# Reshaping a minibinder for a bacterial thioredoxin-like protein

The target is a bacterial protein with a thioredoxin-like fold, and the sequence used may be just one of its domains.

Target sequence: MGTVTYPNPGVAKFVDLNFIPVQVEVSNKELMQKYNVSWTPTILVLDADGKEHYRSVGFLPPDTFIATFELGKARYYLDLEQYAEARAVLEELVTRCPVPEVMPEAIFFQGVAAYKHTHDPKPLRAVYDTLTAKYPQSEWAKRAEPYKLIPA

The binder is an 85-residue miniprotein with three helices and a strand.

Starting binder: NRRRRRRLRRARRRIRRVARRITRAQRRGDSSKKIRRLWRRLFRLLRRAPALFLVVIFVDDDDDDDDAVLFFLYWLFFLRDPPAQ

A model of the two together, with the target as the first chain:
């Protein structure tokens, strides 16, 4: 499995605008221990204070890398209760990088962000409807189960 | 806002330069003290540009599967800027 997968130019543009990569070798035991990393490759999305907002363990296809990084950014804004910003990131993610591996989580948090932003619970019911129809086996469909109690 | 975008692009370039220095310092086997200083500088710069996020990639250079990840990340982050020859 030595084949390199090349991203399309649009995917690379997303990364170039928002993210700074840094590589850490497995021999750096201090950083491995600090972030509780025990497997390589492992990819972390950190904010400027060094707080971790997303973690991915194992190999990812290129489009999945981009979607994963944008999810990390969206989760950062959600943690800060900046819901308009989180929604903007998630809308771009869903529109430009609809990767099946990432879409259930993106859809889930898109509804959560909409609910928290507007106090309207209907986006959470829409999450349940969409995830059970399109991604019924996903962990995110299971997490959305309580939202079926919200009237459509 | 043109001024905010231009400032962000300059900050991105500075921060990426430090991130590349960290990678090179690790490959050369530079001391832990030097690598820690570079990390402190990296976060100092990043705090002045909080719209930017750090993607930390833990890899094993001797693993063939990690080589594919490294080449993809090299292509994505380093070939888009003029590469070091």
């Amino acid at each position: 499995m030595g084949t390199v997968t090349y991203p399309n130019p649009g995917v690379a543009k997303f990364v170039d605008l928002n993210f700074i990569p840094v590589q850490v070798e497995v021999s750096n035991k201090e950083l491995m221990q600090k972030y509780n990393v025990s497997w390589t490759p492992t990819i972390l999305v950190l904010d400027a204070d060094g707080k971790e907002h997303y973690r991915s363990v194992g190999f990812l296809p290129p489009d999945t890398f981009i979607a994963t990084f944008e999810l990390g950014k969206a989760r950062y804004y959600l943690d800060l209760e900046q819901y308009a910003e989180a929604r903007a990131v998630l809308e771009e993610l869903v529109t430009r990088c609809p990767v099946p591996e990432v879409m259930p989580e993106a859809i889930f948090f898109q509804g959560v962000a909409a609910y928290k932003h507007t106090h309207d619970p209907k986006p959470l019911r829409a999450v349940y409807d969409t995830l059970t129809a399109k991604y019924p086996q996903s962990e995110w469909a299971k997490r959305a189960e309580p939202y079926k109690l919200i009237p459509a | 806002n043109r001024r905010r975008r231009r400032r962000l692009r300059r900050a991105r370039r500075r921060i990426r330069r430090v991130a590349r220095r960290i990678t090179r310092a690790q490959r050369r086997g530079d001391s832990s003290k030097k690598i820690r200083r570079l990390w402190r500088r990296l976060f100092r710069l990043l705090r002045r540009a909080p719209a930017l996020f750090l993607v930390v990639i833990f890899v094993d250079d001797d693993d063939d599967d990690d080589d594919a990840v490294l080449f993809f990340l090299y292509w994505l982050f380093f070939l888009r800027d003029p590469p070091a020859q």

At the site, the binder's strand lies between two target strands, around I20–V24 and T42–L46, and pairs with their backbones. The binder's helices cover hydrophobic surface on either side. All structures and binding effects here are computed estimates, not measurements.

Each design is compared with the parent sequence, meaning the best so far. Mutations always refer to the binder.

## 1. A19H+F53Y+V59G

Q: Would A19H+F53Y+V59G make the binder better?

A: Probably not; it looks far worse, and no reliable complex is predicted. In the parent, helix residue A19 grazes target I20–V22, loop residue F53 rests against target F19, V45, K73 and Y76, and V59 pairs with the target's backbone. Histidine may crowd the interface and glycine may loosen the strand, but their effects cannot be separated from tyrosine's.

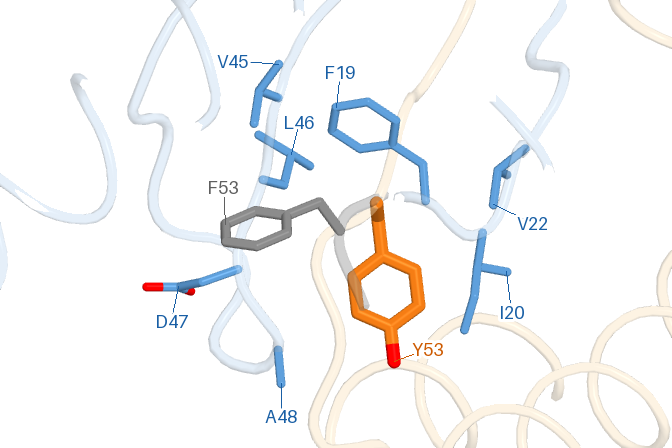
F53Y near target F19, I20 and V45, with the old side chain gray, the new one orange and target residues blue. The close-ups each come from a single predicted structure, whose polar contacts are dashed; the text follows the consensus of the predictions, so the two can differ.

## 2. F43G+V59I

Q: Should F43G+V59I bind the target worse than the parent sequence?

A: Yes, it is predicted to bind worse. In the strand, I59 keeps valine's contacts. In the second helix, glycine gives up F43's packing against target A48 and G50, and binder R36 loses its salt bridge to target E30. Removing the ring, which also leaves a poor helix former, is the likelier cause.

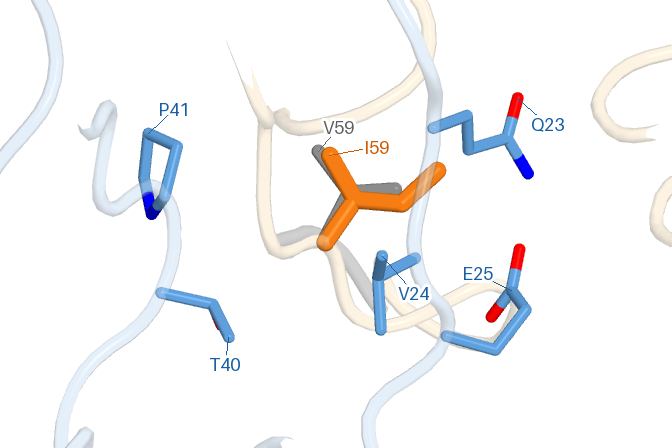
V59I beside target Q23, V24 and E25.

## 3. V56A+I57L

Q: Is V56A+I57L expected to increase affinity?

A: No; little change is expected, so the parent stays. Position 56 stops packing against target V24 and L46, and position 57 against target I43, but both strand residues keep their backbone hydrogen bonds. That pairing may suffice in this arrangement.

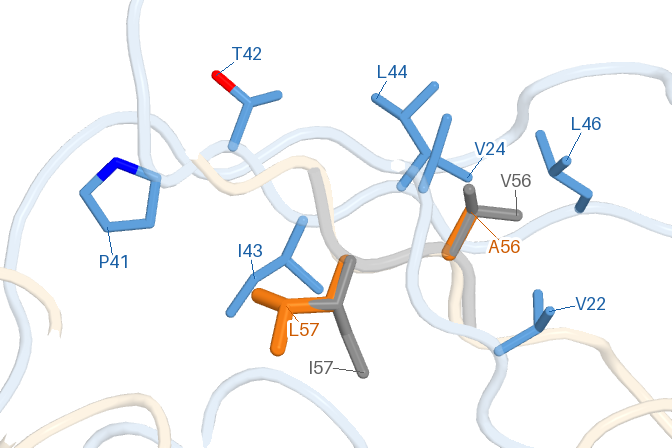
V56A and I57L near target V22, V24, I43 and L46.

## 4. L46E+P50I

Q: Is L46E+P50I predicted to bind tighter, looser or the same?

A: Much looser, with no dependable placement on the target. Binder L46, in the second helix, originally touches target A48, while loop residue P50 only brushes target Y76. Glutamate may be unwelcome near the target's acidic D47 and D49, and removing proline may also reshape the loop.

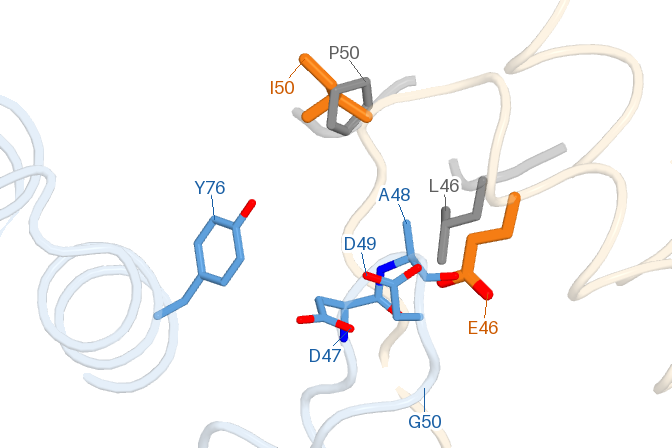
L46E and P50I with target D47–G50 and Y76.

## 5. L52P+L79N

Q: What verdict would you give L52P+L79N?

A: Favourable; predicted binding goes up. Both mutations are in loops. P52 gives up leucine's packing on target N18 and I20, and position 79 has no lasting contact before or after.

The binder also repositions: L54 takes over from F53 in bonding to the backbone of target N18, and the strand's pairing slides by one residue. Proline lacks a backbone NH and may encourage this new register, though it is not tested alone. This design becomes the parent sequence.

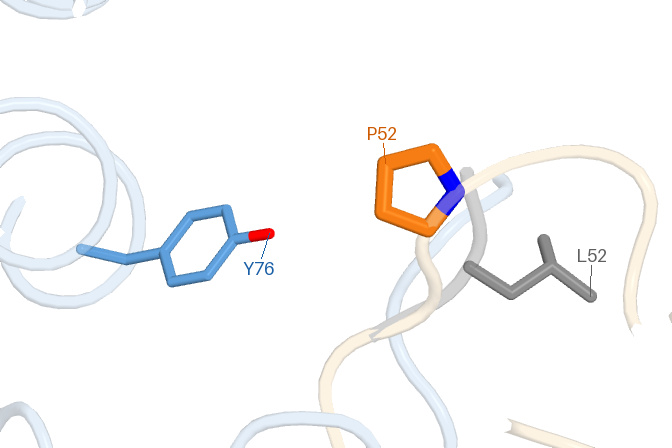
L52P near target Y76, with the old binder overlaid on the new pose.

## 6. F58D+D63F

Q: How does F58D+D63F alter recognition of the target?

A: Predicted recognition worsens greatly. In the shifted strand, F58 packs against target I43; aspartate keeps the backbone bonds but loses that packing. Loop residue F63 gains contact with target Q23 and E25, which apparently cannot offset placing a charge on a hydrophobic patch.

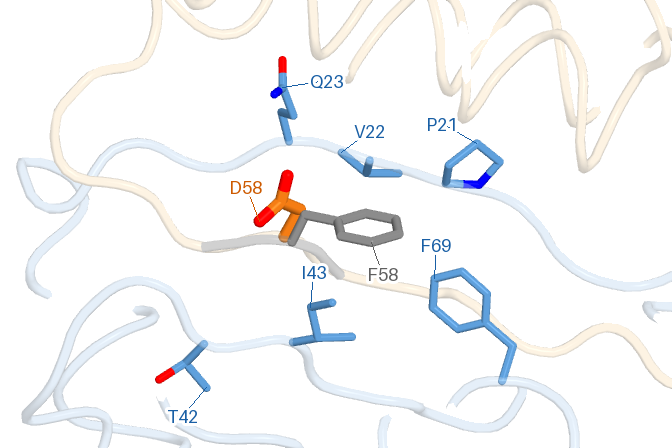
F58D near target V22, I43 and F69.

## 7. L46E+L76R

Q: Would L46E+L76R improve the binder?

A: Probably not; it looks far worse, and the prediction finds no convincing complex. Binder L76, in the third helix, had nestled against target V15, P21 and F69, a nonpolar surface ill suited to arginine. L46E again puts a charge where leucine met target A48, so either mutation could be responsible.

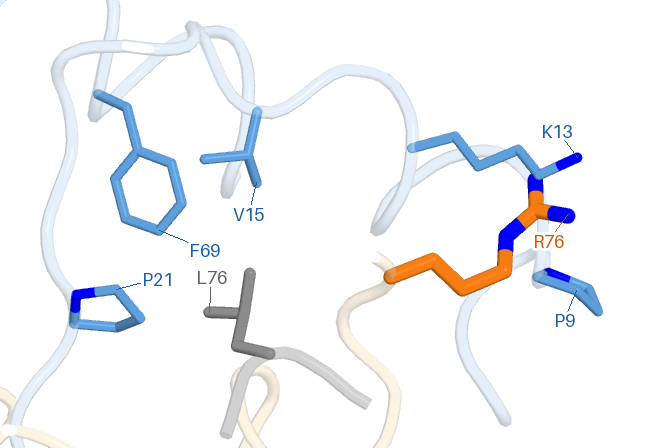
L76R near target V15, P21 and F69, with the variant overlaid on the earlier pose.

## 8. R12I+F72A

Q: Should R12I+F72A bind worse than the parent sequence?

A: Yes, weaker binding is predicted. In the first helix, isoleucine cannot make R12's hydrogen bond to the backbone of target L17. In the third, alanine loses F72's packing on target P7, F65 and F69. The binder shifts, plausibly because both helices lose a foothold.

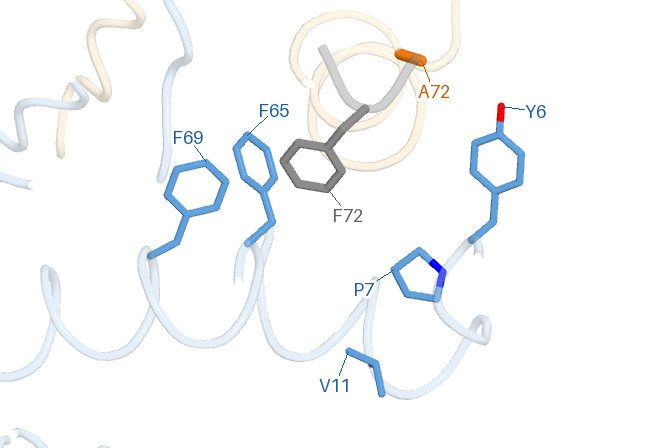
F72A near target P7, F65 and F69.

## 9. R16L+F72Y

Q: Is R16L+F72Y expected to raise affinity?

A: No; about the same affinity is expected, and the parent stays. In the first helix, L16 packs on target I20 and P21, where arginine only skimmed I20. Y72 trades phenylalanine's partners for target V4, Y6 and P62, while binder L76 loses target V15 and F69. Gains and losses may cancel.

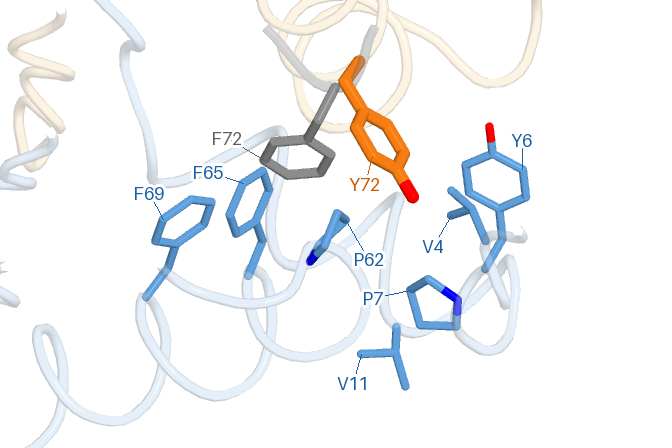
F72Y among target V4, Y6, P62 and F65.

## 10. I57V+D62P+L70F

Q: Tighter, looser or the same for I57V+D62P+L70F?

A: Tighter, by prediction. V57 keeps its backbone bond to target L44 and its packing on target V24 and L46, losing only the packing on L44. In the loop, P62 still touches target E25 but removes aspartate's neighbouring negative charge. Helix position 70 makes no persistent contact either way. Relief of repulsion is a plausible but unisolated cause. All three mutations enter the parent sequence.

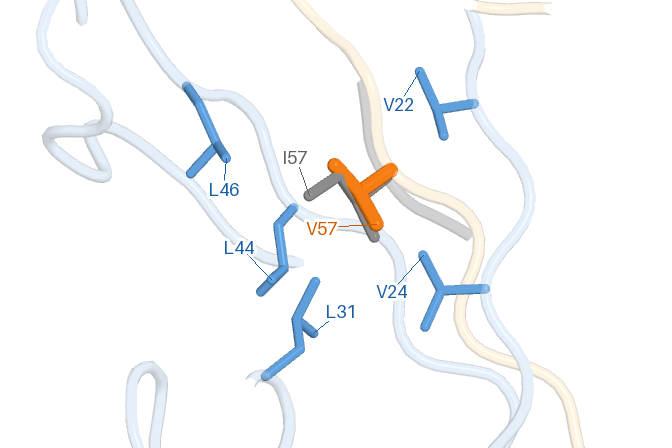
I57V near target V24, L44 and L46.

## 11. F53I+V55L+F77G

Q: What is the verdict on F53I+V55L+F77G?

A: Neutral; predicted binding is flat, and the parent stays. I53 retains contact with target I20, and strand residue L55 now reaches it too. Glycine loses F77's packing on target P21–Q23, but neighbouring binder F78 meets P21, perhaps compensating.

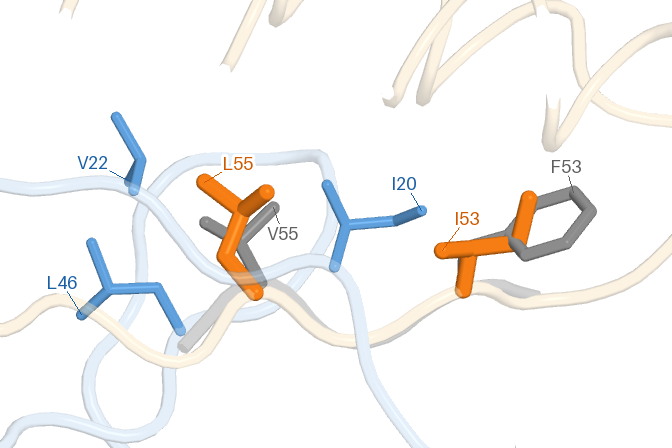
F53I and V55L near target I20, V22 and L46.

## 12. V57S+F58I

Q: How does V57S+F58I change recognition?

A: It is predicted to worsen sharply. Backbone bonds persist at both positions, but S57 loses target V24 and L46, I58 loses target I43 and F65, and the pose moves. Design 3 tolerated similar losses in the earlier register, so the shifted strand may depend more on its side chains.

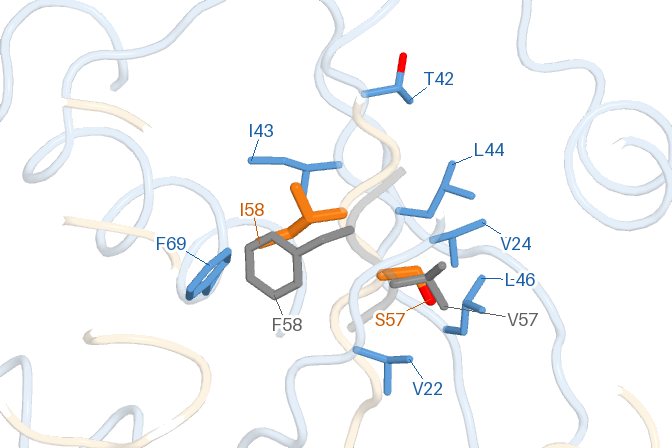
V57S and F58I near target V24, I43 and L46.

## 13. R12H+V57S+D64S

Q: Would R12H+V57S+D64S make a better binder?

A: Probably not; it looks far worse, with no trustworthy pose. In the parent, R12 bonds to the backbone of target D16 and F19, which shorter histidine may not reach. Serine again replaces hydrophobic V57, while loop residue D64 had hardly touched target T40. The first two mutations are the likelier causes.

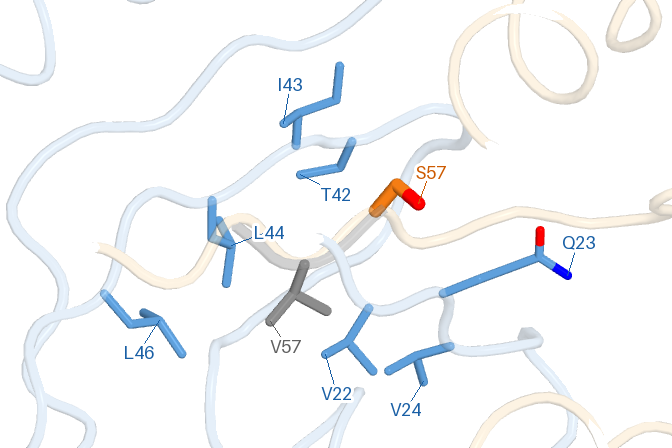
V57S near target V24, L44 and L46.

## 14. T23L+A51S

Q: Should T23L+A51S bind worse than the parent sequence?

A: No, it is predicted to bind better. In the first helix, L23 keeps packing on target Q23 but loses threonine's hydrogen bond to its backbone. Loop position 51 has no stable contact in either form. Binder R12 gains a salt bridge to target D16, and W39 gains target L46. Leucine favours helices more than threonine does, which may help. This design becomes the parent sequence.

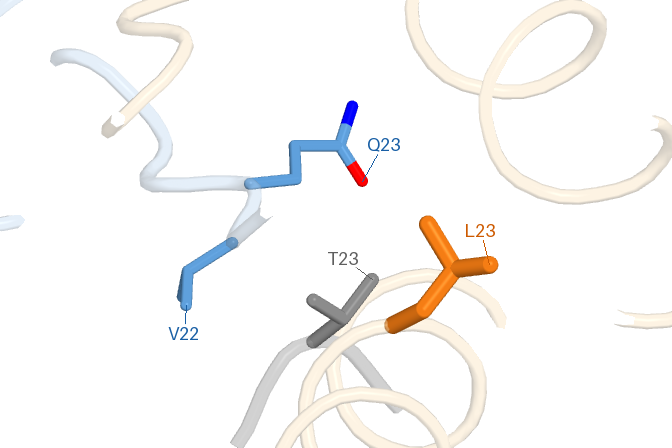
T23L beside target V22 and Q23.

## 15. P62H+F70A

Q: Is P62H+F70A expected to increase affinity?

A: No; a decrease is expected. H62 still touches target E25, and position 70 remains at the fringe of target Q23. Binder L76 loses target V15, but the contacts at the mutated positions do not explain the decline.

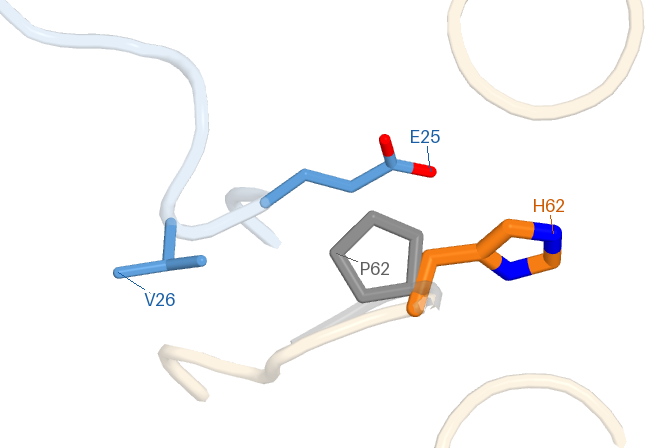
P62H beside target E25 and V26.

## 16. I15L+D66R

Q: Does I15L+D66R come out tighter, looser or the same?

A: Much looser, according to the prediction. Helix position 15 keeps target I20, whereas loop residue R66 loses aspartate's contact with target G2. The binder shifts, breaking R12's salt bridge to target D16 and the packing of I22 on target V22. Which mutation triggers this is unclear.

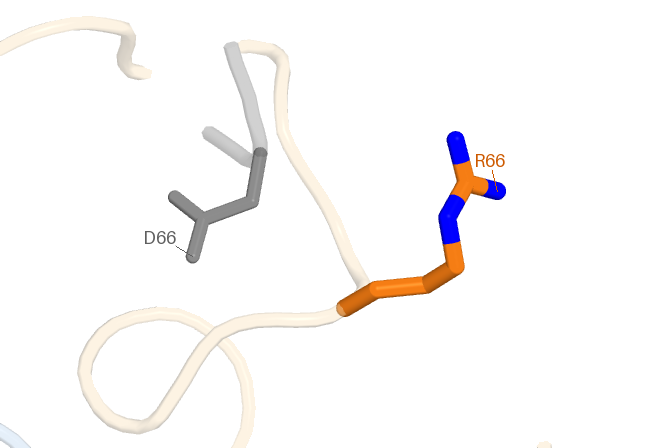
D66R with the old binder overlaid on the new pose and no target residue close enough to draw.

## 17. L54P+P62L+F71L

Q: What verdict does L54P+P62L+F71L earn?

A: Unfavourable; predicted binding goes down. P54 keeps a backbone bond to target I20 but loses target V45, and binder V55 loses target V22. L62 adds contacts with target Q23 and E25, while helix position 71 stays uninvolved. Proline may distort the strand at 54, and its rigidity may be missed at 62.

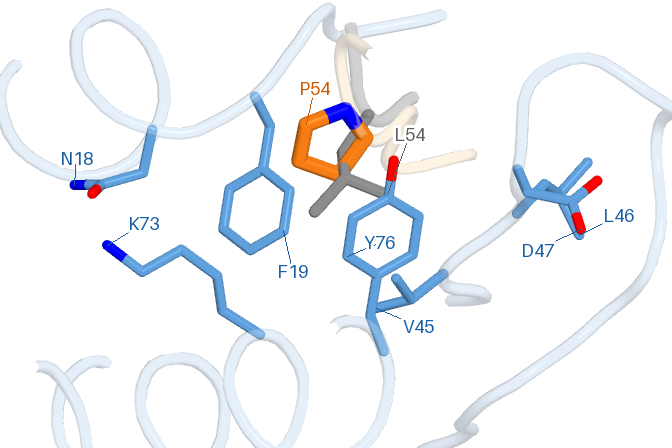
L54P near target F19, V45 and Y76.

## 18. V57A+F58V

Q: How does V57A+F58V affect recognition?

A: Predicted recognition worsens. The backbone bonds again survive, but these smaller side chains no longer reach target V24, L46, I43 and F65. Salt bridges to target D16 and E30 also disappear. Nonpolar character alone seems insufficient; size probably matters too.

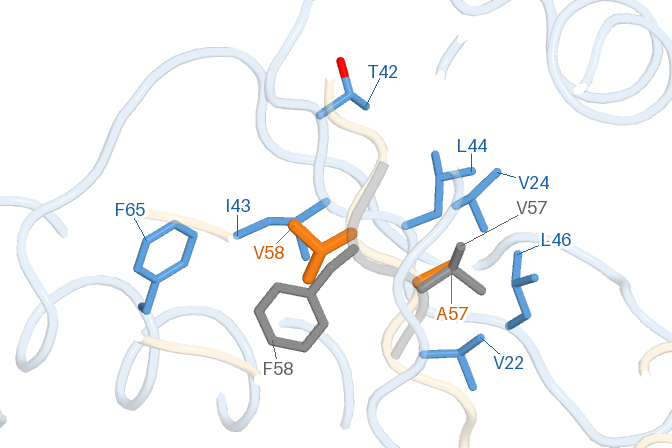
V57A and F58V near target V24, I43, L46 and F65.

## 19. R12P+V69A+L76E

Q: Would R12P+V69A+L76E make the binder better?

A: Probably not; it looks far worse. P12 loses arginine's bonds to target D16 and may disrupt the first helix. In the third helix, A69 loses target M1 and Q23, and E76 leaves target A12, V15, D16 and P21 for P7. As with arginine, a charge at 76 seems poorly matched to this mostly nonpolar patch.

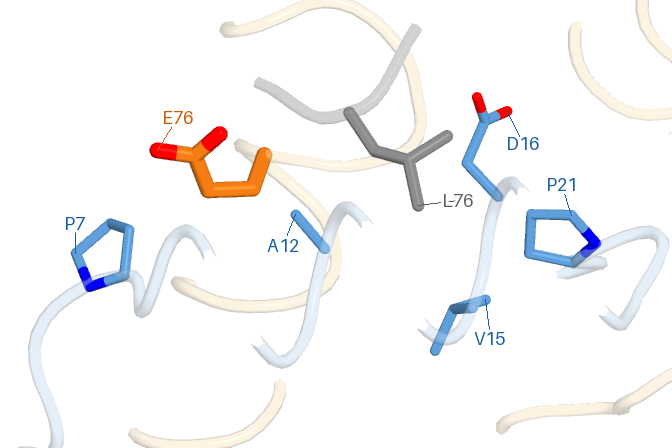
L76E near target P7, A12, V15 and P21.

## What this target wants

Design 14 is the best overall and is predicted to bind far better than the start, with a confidently modelled interface. It carries T23L+A51S+L52P+I57V+D62P+L70F+L79N.

Final binder: NRRRRRRLRRARRRIRRVARRILRAQRRGDSSKKIRRLWRRLFRLLRRAPSPFLVVVFVDDPDDDDDAVFFFLYWLFFNRDPPAQ

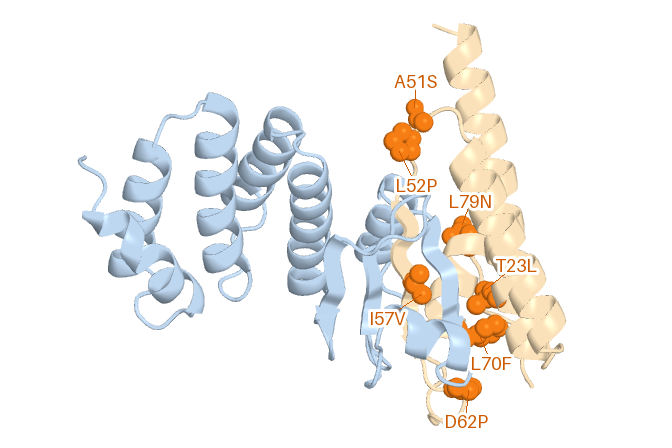
The final complex, with the target pale blue, the binder pale orange and side chains that differ from the start shown as orange spheres.

The predictions favour a binder strand at positions 54–60 that pairs with the target's backbone and supplies hydrophobic side chains: L54 against target F19 and V45, V57 against target V24 and L46, and aromatic F58 against target I43 and F65. Prolines at 52 and 62, in the flanking loops, both arrive with improved designs.

On the binder's helices, the predictions favour hydrophobic W39 over target V22, V24 and L31, F43 and L46 by target A48, an aromatic residue at 72, and leucine at 76 against target V15 and P21. At the edges, binder R12 and R36 complement target D16 and E30.

Because mutations come in groups, individual effects remain inferences. With that caution, the predictions argue against charges at binder positions 46, 58 and 76, shrinking 57 and 58 in the final register, proline or glycine within the strand, and replacing R12.